The target is a bacterial transcriptional regulator of the GntR family. Its binding site combines helical surface with neighbouring loops and presents several arginines alongside an exposed asparagine and methionine.

Target sequence: MLDLLNVNPSNGDPIYRQLSDQIVRLIVGGQLQPQEVLPSVRQIAEHLAVNPMTVSRAIQQLVEQGWLERRRGQPTRVAQRGDSQGTSSADLMAPQVNSLINQAKQLGVSLEELNAIIAKAWQQAQ

Starting design, a 94-residue minibinder: HLSRRAFERSFRALIREQDRFLREVPDDDDAYVDSPEFRRELKRRFRRALLRHRGNGSEDDPFYRVFVRNLFEGEGGNNEEIYRASEEDYYRRY

Structure prediction before any mutation:
Amino acid sequence: MLDLLNVNPSNGDPIYRQLSDQIVRLIVGGQLQPQEVLPSVRQIAEHLAVNPMTVSRAIQQLVEQGWLERRRGQPTRVAQRGDSQGTSSADLMAPQVNSLINQAKQLGVSLEELNAIIAKAWQQAQ
Amino acid sequence: HLSRRAFERSFRALIREQDRFLREVPDDDDAYVDSPEFRRELKRRFRRALLRHRGNGSEDDPFYRVFVRNLFEGEGGNNEEIYRASEEDYYRRY
Repeated sequence: MLDLLNVNPSNGDPIYRQLSDQIVRLIVGGQLQPQEVLPSVRQIAEHLAVNPMTVSRAIQQLVEQGWLERRRGQPTRVAQRGDSQGTSSADLMAPQVNSLINQAKQLGVSLEELNAIIAKAWQQAQ
Repeated sequence: HLSRRAFERSFRALIREQDRFLREVPDDDDAYVDSPEFRRELKRRFRRALLRHRGNGSEDDPFYRVFVRNLFEGEGGNNEEIYRASEEDYYRRY
């Protein structure tokens, strides 16, 4: 699992976000199975040469989103239901969707209009 | 203001203290690493390390305040990124 992780300081994205995104992709792609044990914060930080508090922040975010499970005295592991409810890939879009909705409301765009815009853009993307 | 060399030495001393404390936490207890108890104890260890290193472990020390802010509340990153953010923050504000 550690060999599949990498970070790029020149990427422009914060390191903790790069790490959390990569872990989600490994879970969605099946390289990390439900209940699979993750390396510790310290092991990940040492492998990537990043500060352990940055790793802890990334892992905590994934726990809060339901991708990982933590309990005192137990290793961190992939949640039994991280993406099981059909929410995995679509829920990754939630921050972007929330931002879009807020902008649409500010412009007076209705849900019906927004859905039409999305459908049109979907057909044109490729 | 600390000289830039003294700033670097102080930063490295606190990173070493962080590494030392984390080695005391069992690998299977990452939940503690996220806890308020861990953060509080880590901050106390930082102040003790600064007292040993520079003779001043006050919570009001400008270096300490910048370091803690950038470690826990900044954008994060690797130690070089945290260092650069802390250095920019320190010399701009103090």

All structures and outcomes here are computed predictions, and binding has not been measured. Each round makes one substitution in the working design, the best binder up to that point.

## Round 1: Gln18 to Trp

Gln18, in binder helix 1, hydrogen bonds to target Asn51. Built from the starting design, the Trp variant is the weaker predicted binder and is set aside. Trp18 lies against target Asn51, Pro52 and Met53, but the hydrogen bond is gone, and binder Leu22, Phe38 and Leu71 lose Met53. The bulky ring probably displaces them.

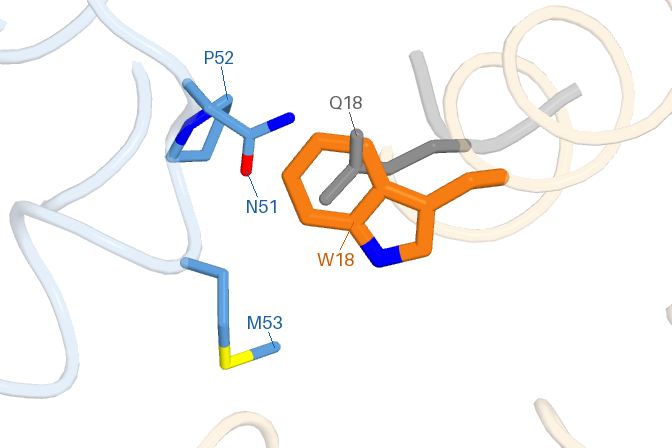
Gln18 to Trp, with the old side chain gray, the new one orange, and target Asn51, Pro52 and Met53 blue. These views use one predicted model apiece and draw its polar contacts as dashes; the text follows the consensus of the predictions, so the two can differ.

## Round 2: Leu42 to Gly

Leu42, in binder helix 3, only grazes target Met53. With Gly here, predicted binding holds steady, and Leu stays. Gly42 makes no lasting target contact, suggesting that the leucine's contact contributes little.

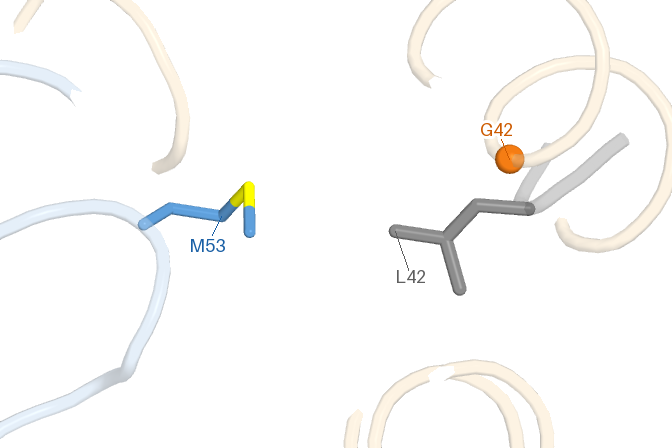
Leu42 to Gly, shown with target Met53.

## Round 3: Ala31 to Phe

Ala31, in binder helix 2, rests against target Arg72. Against the working design, the Phe variant is predicted to be better, and it is carried forward. Phe31 spans target Arg70, Arg71 and Arg72. This wider contact may outweigh the loss of binder Asp29's bonds to target Arg72 and Gly73, and of binder Tyr32's contact with Arg72.

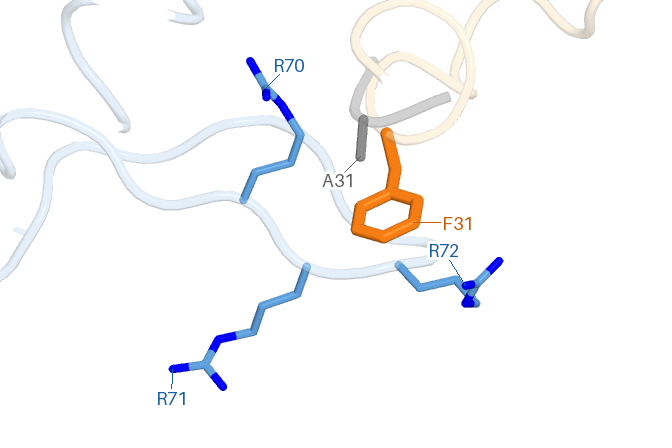
Ala31 to Phe, shown with target Arg70, Arg71 and Arg72.

## Round 4: Asn78 to Thr

Thr is evaluated in place of binder loop residue Asn78, which brushes target Ala49, Val50 and Asn51. The result is a tighter predicted binder and becomes the working design. Thr78 makes the same faint contacts, so they do not explain the gain. Elsewhere, binder Asp28 and Asp29 engage target Gly73 to Pro75, while some contacts with target Arg42 lapse.

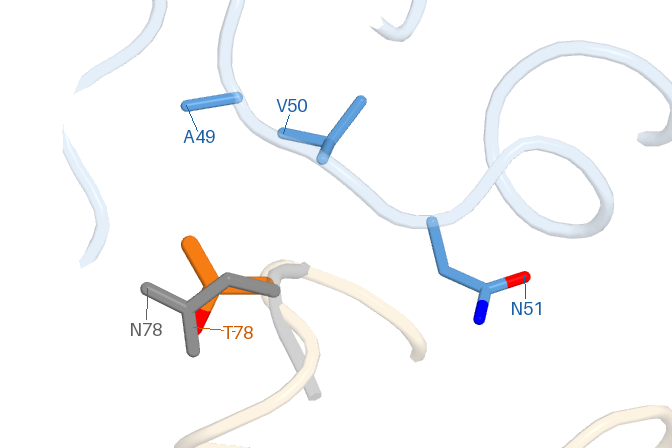
Asn78 to Thr, shown with target Ala49, Val50 and Asn51.

## Round 5: Asp29 to His

Binder loop residue Asp29 hydrogen bonds to the backbone of target Gly73. On this prediction, His would make binding no different, so Asp remains. His29 has no stable target contact, but binder Phe31 now reaches Gly73 and the binder's Leu22 backbone bonds to target Arg42, perhaps compensating.

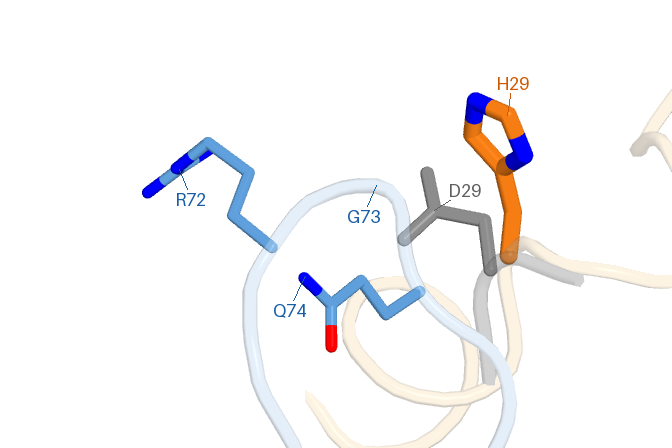
Asp29 to His, shown with target Arg72, Gly73 and Gln74.

## Round 6: Gln18 to Thr

Thr replaces binder Gln18, a hydrogen bond partner of target Asn51. The variant is modelled as neither stronger nor weaker than the working design and is not kept. Thr18 trades that bond for contact with target Met53. The bond thus seems dispensable, which points to bulk as the problem with Trp.

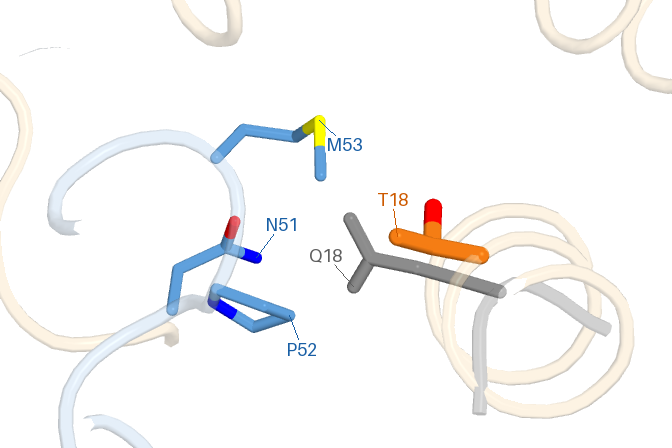
Gln18 to Thr, shown with target Asn51, Pro52 and Met53.

## Round 7: Glu81 to Lys

Glu81, in binder helix 5, lightly contacts target Pro9 and Ile15. With Lys, expected binding is unchanged, and Glu stays. Lys81 settles against both residues and hydrogen bonds to the Pro9 backbone, while binder Asp28 leaves target Pro75. Extra contact at this edge appears to add little.

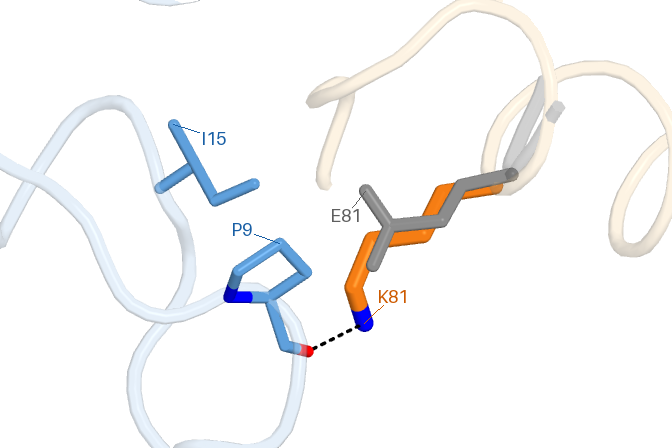
Glu81 to Lys, shown with target Pro9 and Ile15.

## Round 8: Asp28 to Ser

Binder loop residue Asp28 touches target Pro75 and forms a backbone-to-backbone hydrogen bond with target Gln74. The Ser variant is computed to be equivalent to the working design and is not adopted. Ser28 loses Pro75 but keeps the bond, which needs no particular side chain.

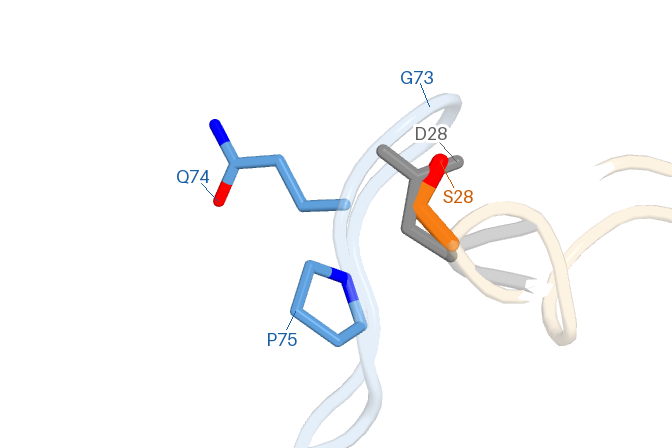
Asp28 to Ser, shown with target Gly73, Gln74 and Pro75.

## Round 9: Phe31 to Tyr

Tyr is evaluated at binder position 31, where Phe lies along target Arg70, Arg71 and Arg72. The result is predicted to bind as tightly as the working design, which keeps Phe. Tyr31 meets the same arginines, and its hydroxyl apparently adds nothing.

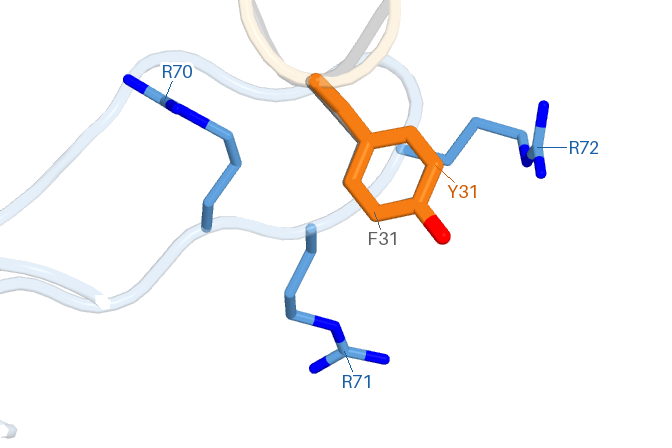
Phe31 to Tyr, shown with target Arg70, Arg71 and Arg72.

## Round 10: Asp27 to Gln

Binder loop residue Asp27 contacts target Ser40 and forms a salt bridge with target Arg42. As modelled, Gln would leave binding about the same, so Asp stays. Gln27 meets target Gln43 instead, and the adjoining binder loop loses contacts with target Gly73 to Pro75. New contacts from binder Leu42 to target Met53 and binder Glu75 to target Pro14 may offset this.

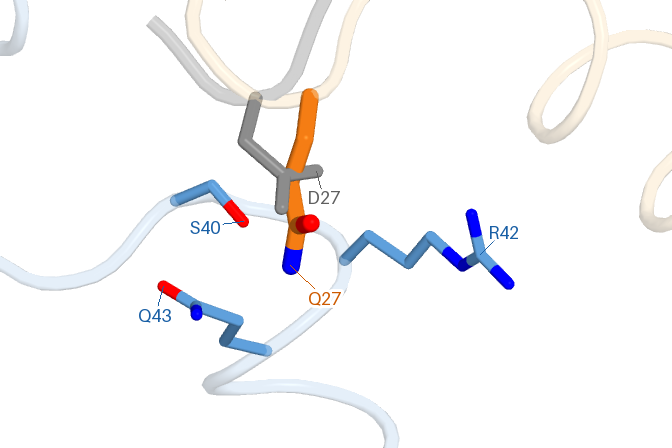
Asp27 to Gln, shown with target Ser40, Arg42 and Gln43.

## Round 11: Ile15 to Arg

Ile15, in binder helix 1, just reaches target Asn51. Built from the working design, the Arg variant is the weaker predicted binder and is dropped. Arg15 is equally marginal to Asn51, so its contacts offer no explanation. A long, charged side chain may disturb the binder's own packing.

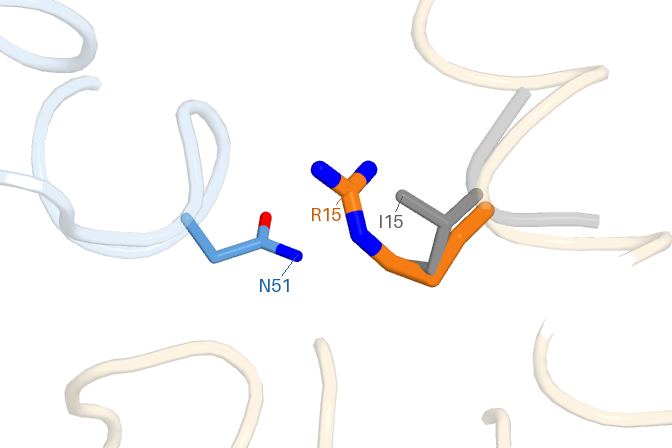
Ile15 to Arg, shown with target Asn51.

## Round 12: Leu71 to Phe

Leu71, in binder helix 4, sits against target Met53. With Phe, predicted binding weakens, and Leu is retained. Phe71 touches target Asn51 as well as Met53. Binder Asp28 and Asp29 lose their hold on target Gly73 to Pro75, while the preceding binder backbone bonds to target Arg42. The larger ring may shift how the binder sits.

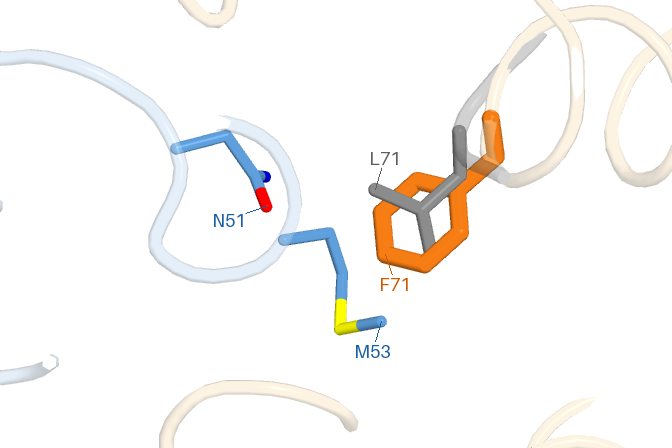
Leu71 to Phe, shown with target Asn51 and Met53.

## Round 13: Asn79 to His

Asn79, in binder helix 5, hydrogen bonds to target Asn51. Relative to the working design, the His variant is predicted to be equivalent and is not kept. His79 preserves the bond and leans on Asn51, suggesting that another polar side chain can serve here, although contacts shift around binder residues 27 to 29.

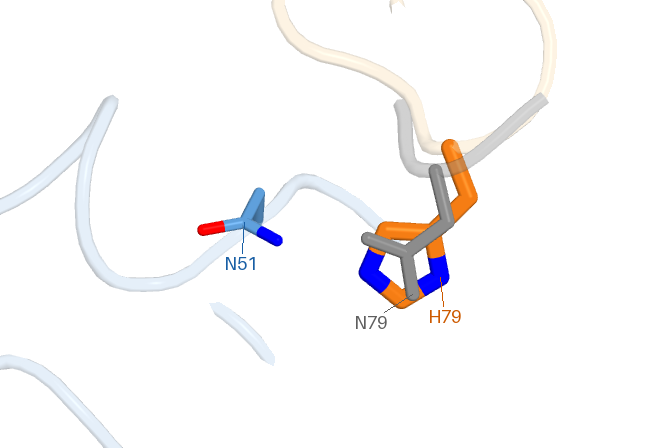
Asn79 to His, shown with target Asn51.

## Round 14: Arg23 to Gln

Gln is evaluated in place of Arg23, in binder helix 1, which skims target Arg42. The result is expected to bind as tightly as the working design, and Arg stays. Gln23 also scarcely meets Arg42, so the charge here probably matters little.

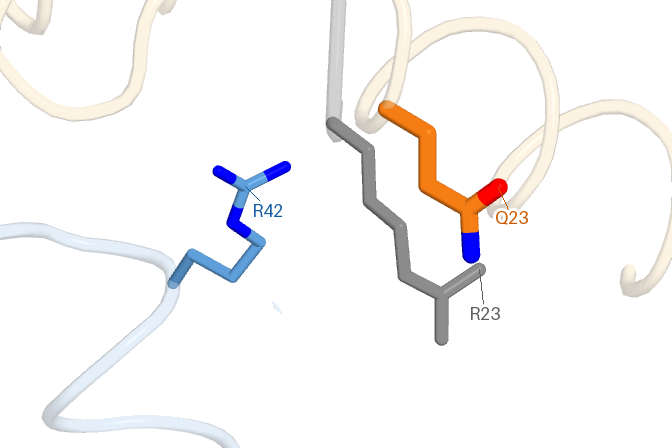
Arg23 to Gln, shown with target Arg42.

## Round 15: Leu71 to Val

This substitution shortens binder Leu71, which contacts target Met53. On this prediction, Val would make binding no different, so Leu remains. Val71 still reaches Met53, suggesting that a smaller aliphatic group fits where an aromatic ring does not.

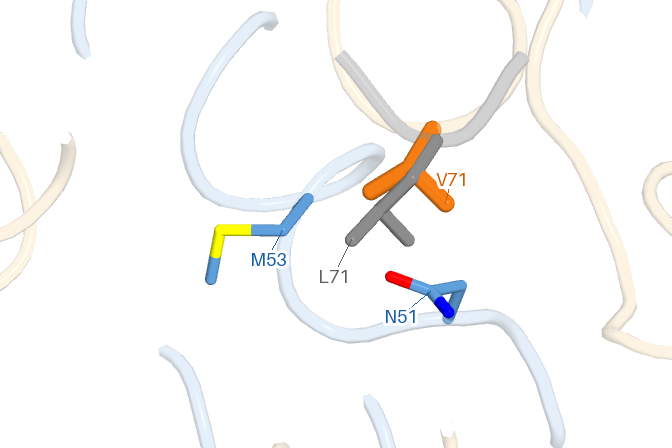
Leu71 to Val, shown with target Asn51 and Met53.

## Round 16: Asp34 to Gly

Asp34, in binder helix 2, hydrogen bonds to target Ser56 and lies against target Arg70 in a salt bridge. The Gly variant is the stronger predicted binder and becomes the working design. Gly34 only brushes target Ser56, Gln60 and Arg70, but the backbone of binder Asp30 now bonds to Arg70, and binder Leu42 meets target Met53. Removing the side chain may let the helix seat more closely.

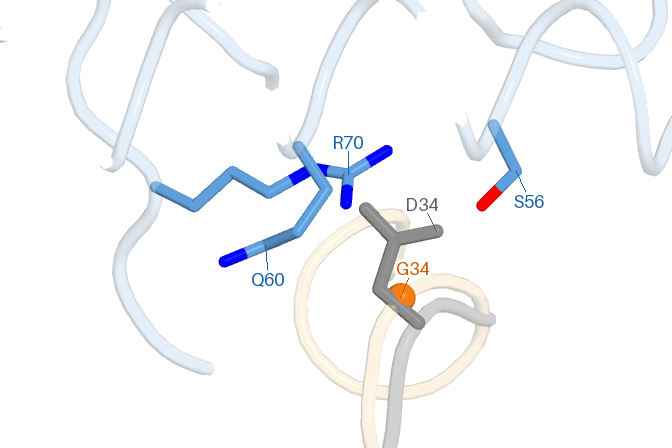
Asp34 to Gly, shown with target Ser56, Gln60 and Arg70.

## Round 17: Leu71 to Phe, with Gly34

Binder Leu71 still rests on target Met53 in the new working design. With Phe, modelled binding weakens again, and Leu stays. Phe71 contacts target Asn51 and Met53, while binder Leu42 and Phe72 lose Met53, consistent with crowding around the methionine.

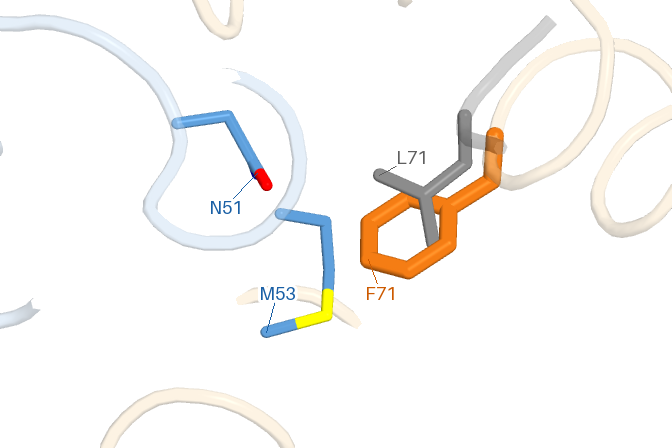
Leu71 to Phe, shown with target Asn51 and Met53.

## Round 18: Phe31 to Ala

Binder Phe31 covers target Arg70, Arg71 and Arg72. Against the working design, the return to Ala is predicted to be better, and it is kept. Ala31 reaches the same arginines, while binder Asp29 regains its salt bridge with Arg72 and nestles against it and target Gly73. The preference of round 3 is thus reversed. With Gly34 and Thr78 present, the ring may no longer be needed for reach and may instead obstruct Asp29.

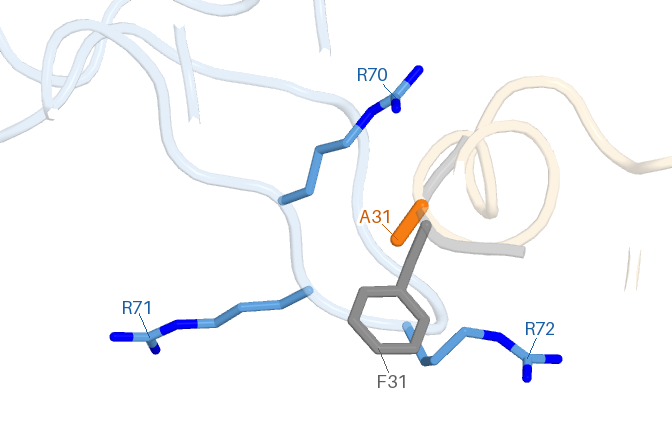
Phe31 to Ala, shown with target Arg70, Arg71 and Arg72.

## The final design and what the target favors

The best design overall comes from round 18. It differs from the start only by Asp34 to Gly and Asn78 to Thr, yet is predicted to bind far better, with a confidently modelled interface.

Final sequence: HLSRRAFERSFRALIREQDRFLREVPDDDDAYVGSPEFRRELKRRFRRALLRHRGNGSEDDPFYRVFVRNLFEGEGGTNEEIYRASEEDYYRRY

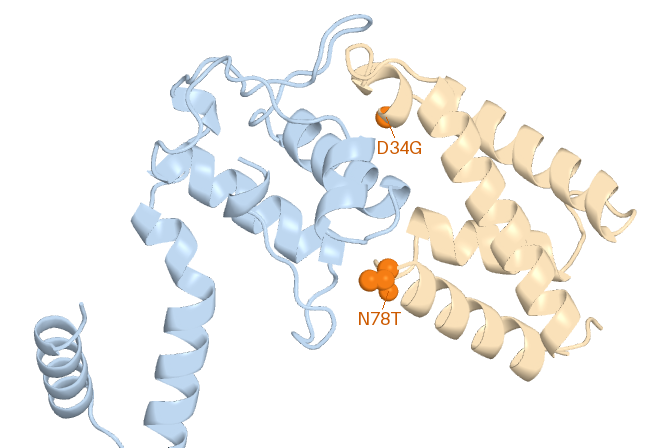
The final complex, with the target pale blue, the binder pale orange and the side chains that differ from the start as orange spheres.

The predictions favor a hydrophobic cluster around target Met53, formed by binder Phe38, Leu71 and Phe72, with Leu42 as a minor partner. Position 71 suits an aliphatic residue, Leu or Val. Target Asn51 takes hydrogen bonds from binder Gln18, Asn79 and the Gly77 backbone, with Thr tolerated at 18 and His at 79. Thr is preferred to Asn at binder position 78, for unclear reasons.

Along the target loop from Arg70 to Thr76, the predictions favor small residues at binder positions 31 and 34 together, with acidic Asp29 and Asp30 pairing with target Arg72 and Arg70, respectively. Binder positions 23, 27, 28 and 81 each tolerate the alternative tried.

They disfavor Trp at binder position 18, Phe at 71, Arg at 15, and Phe at 31 once Gly34 and Thr78 are present. Overall fit appears to matter more here than any single salt bridge or hydrogen bond tested.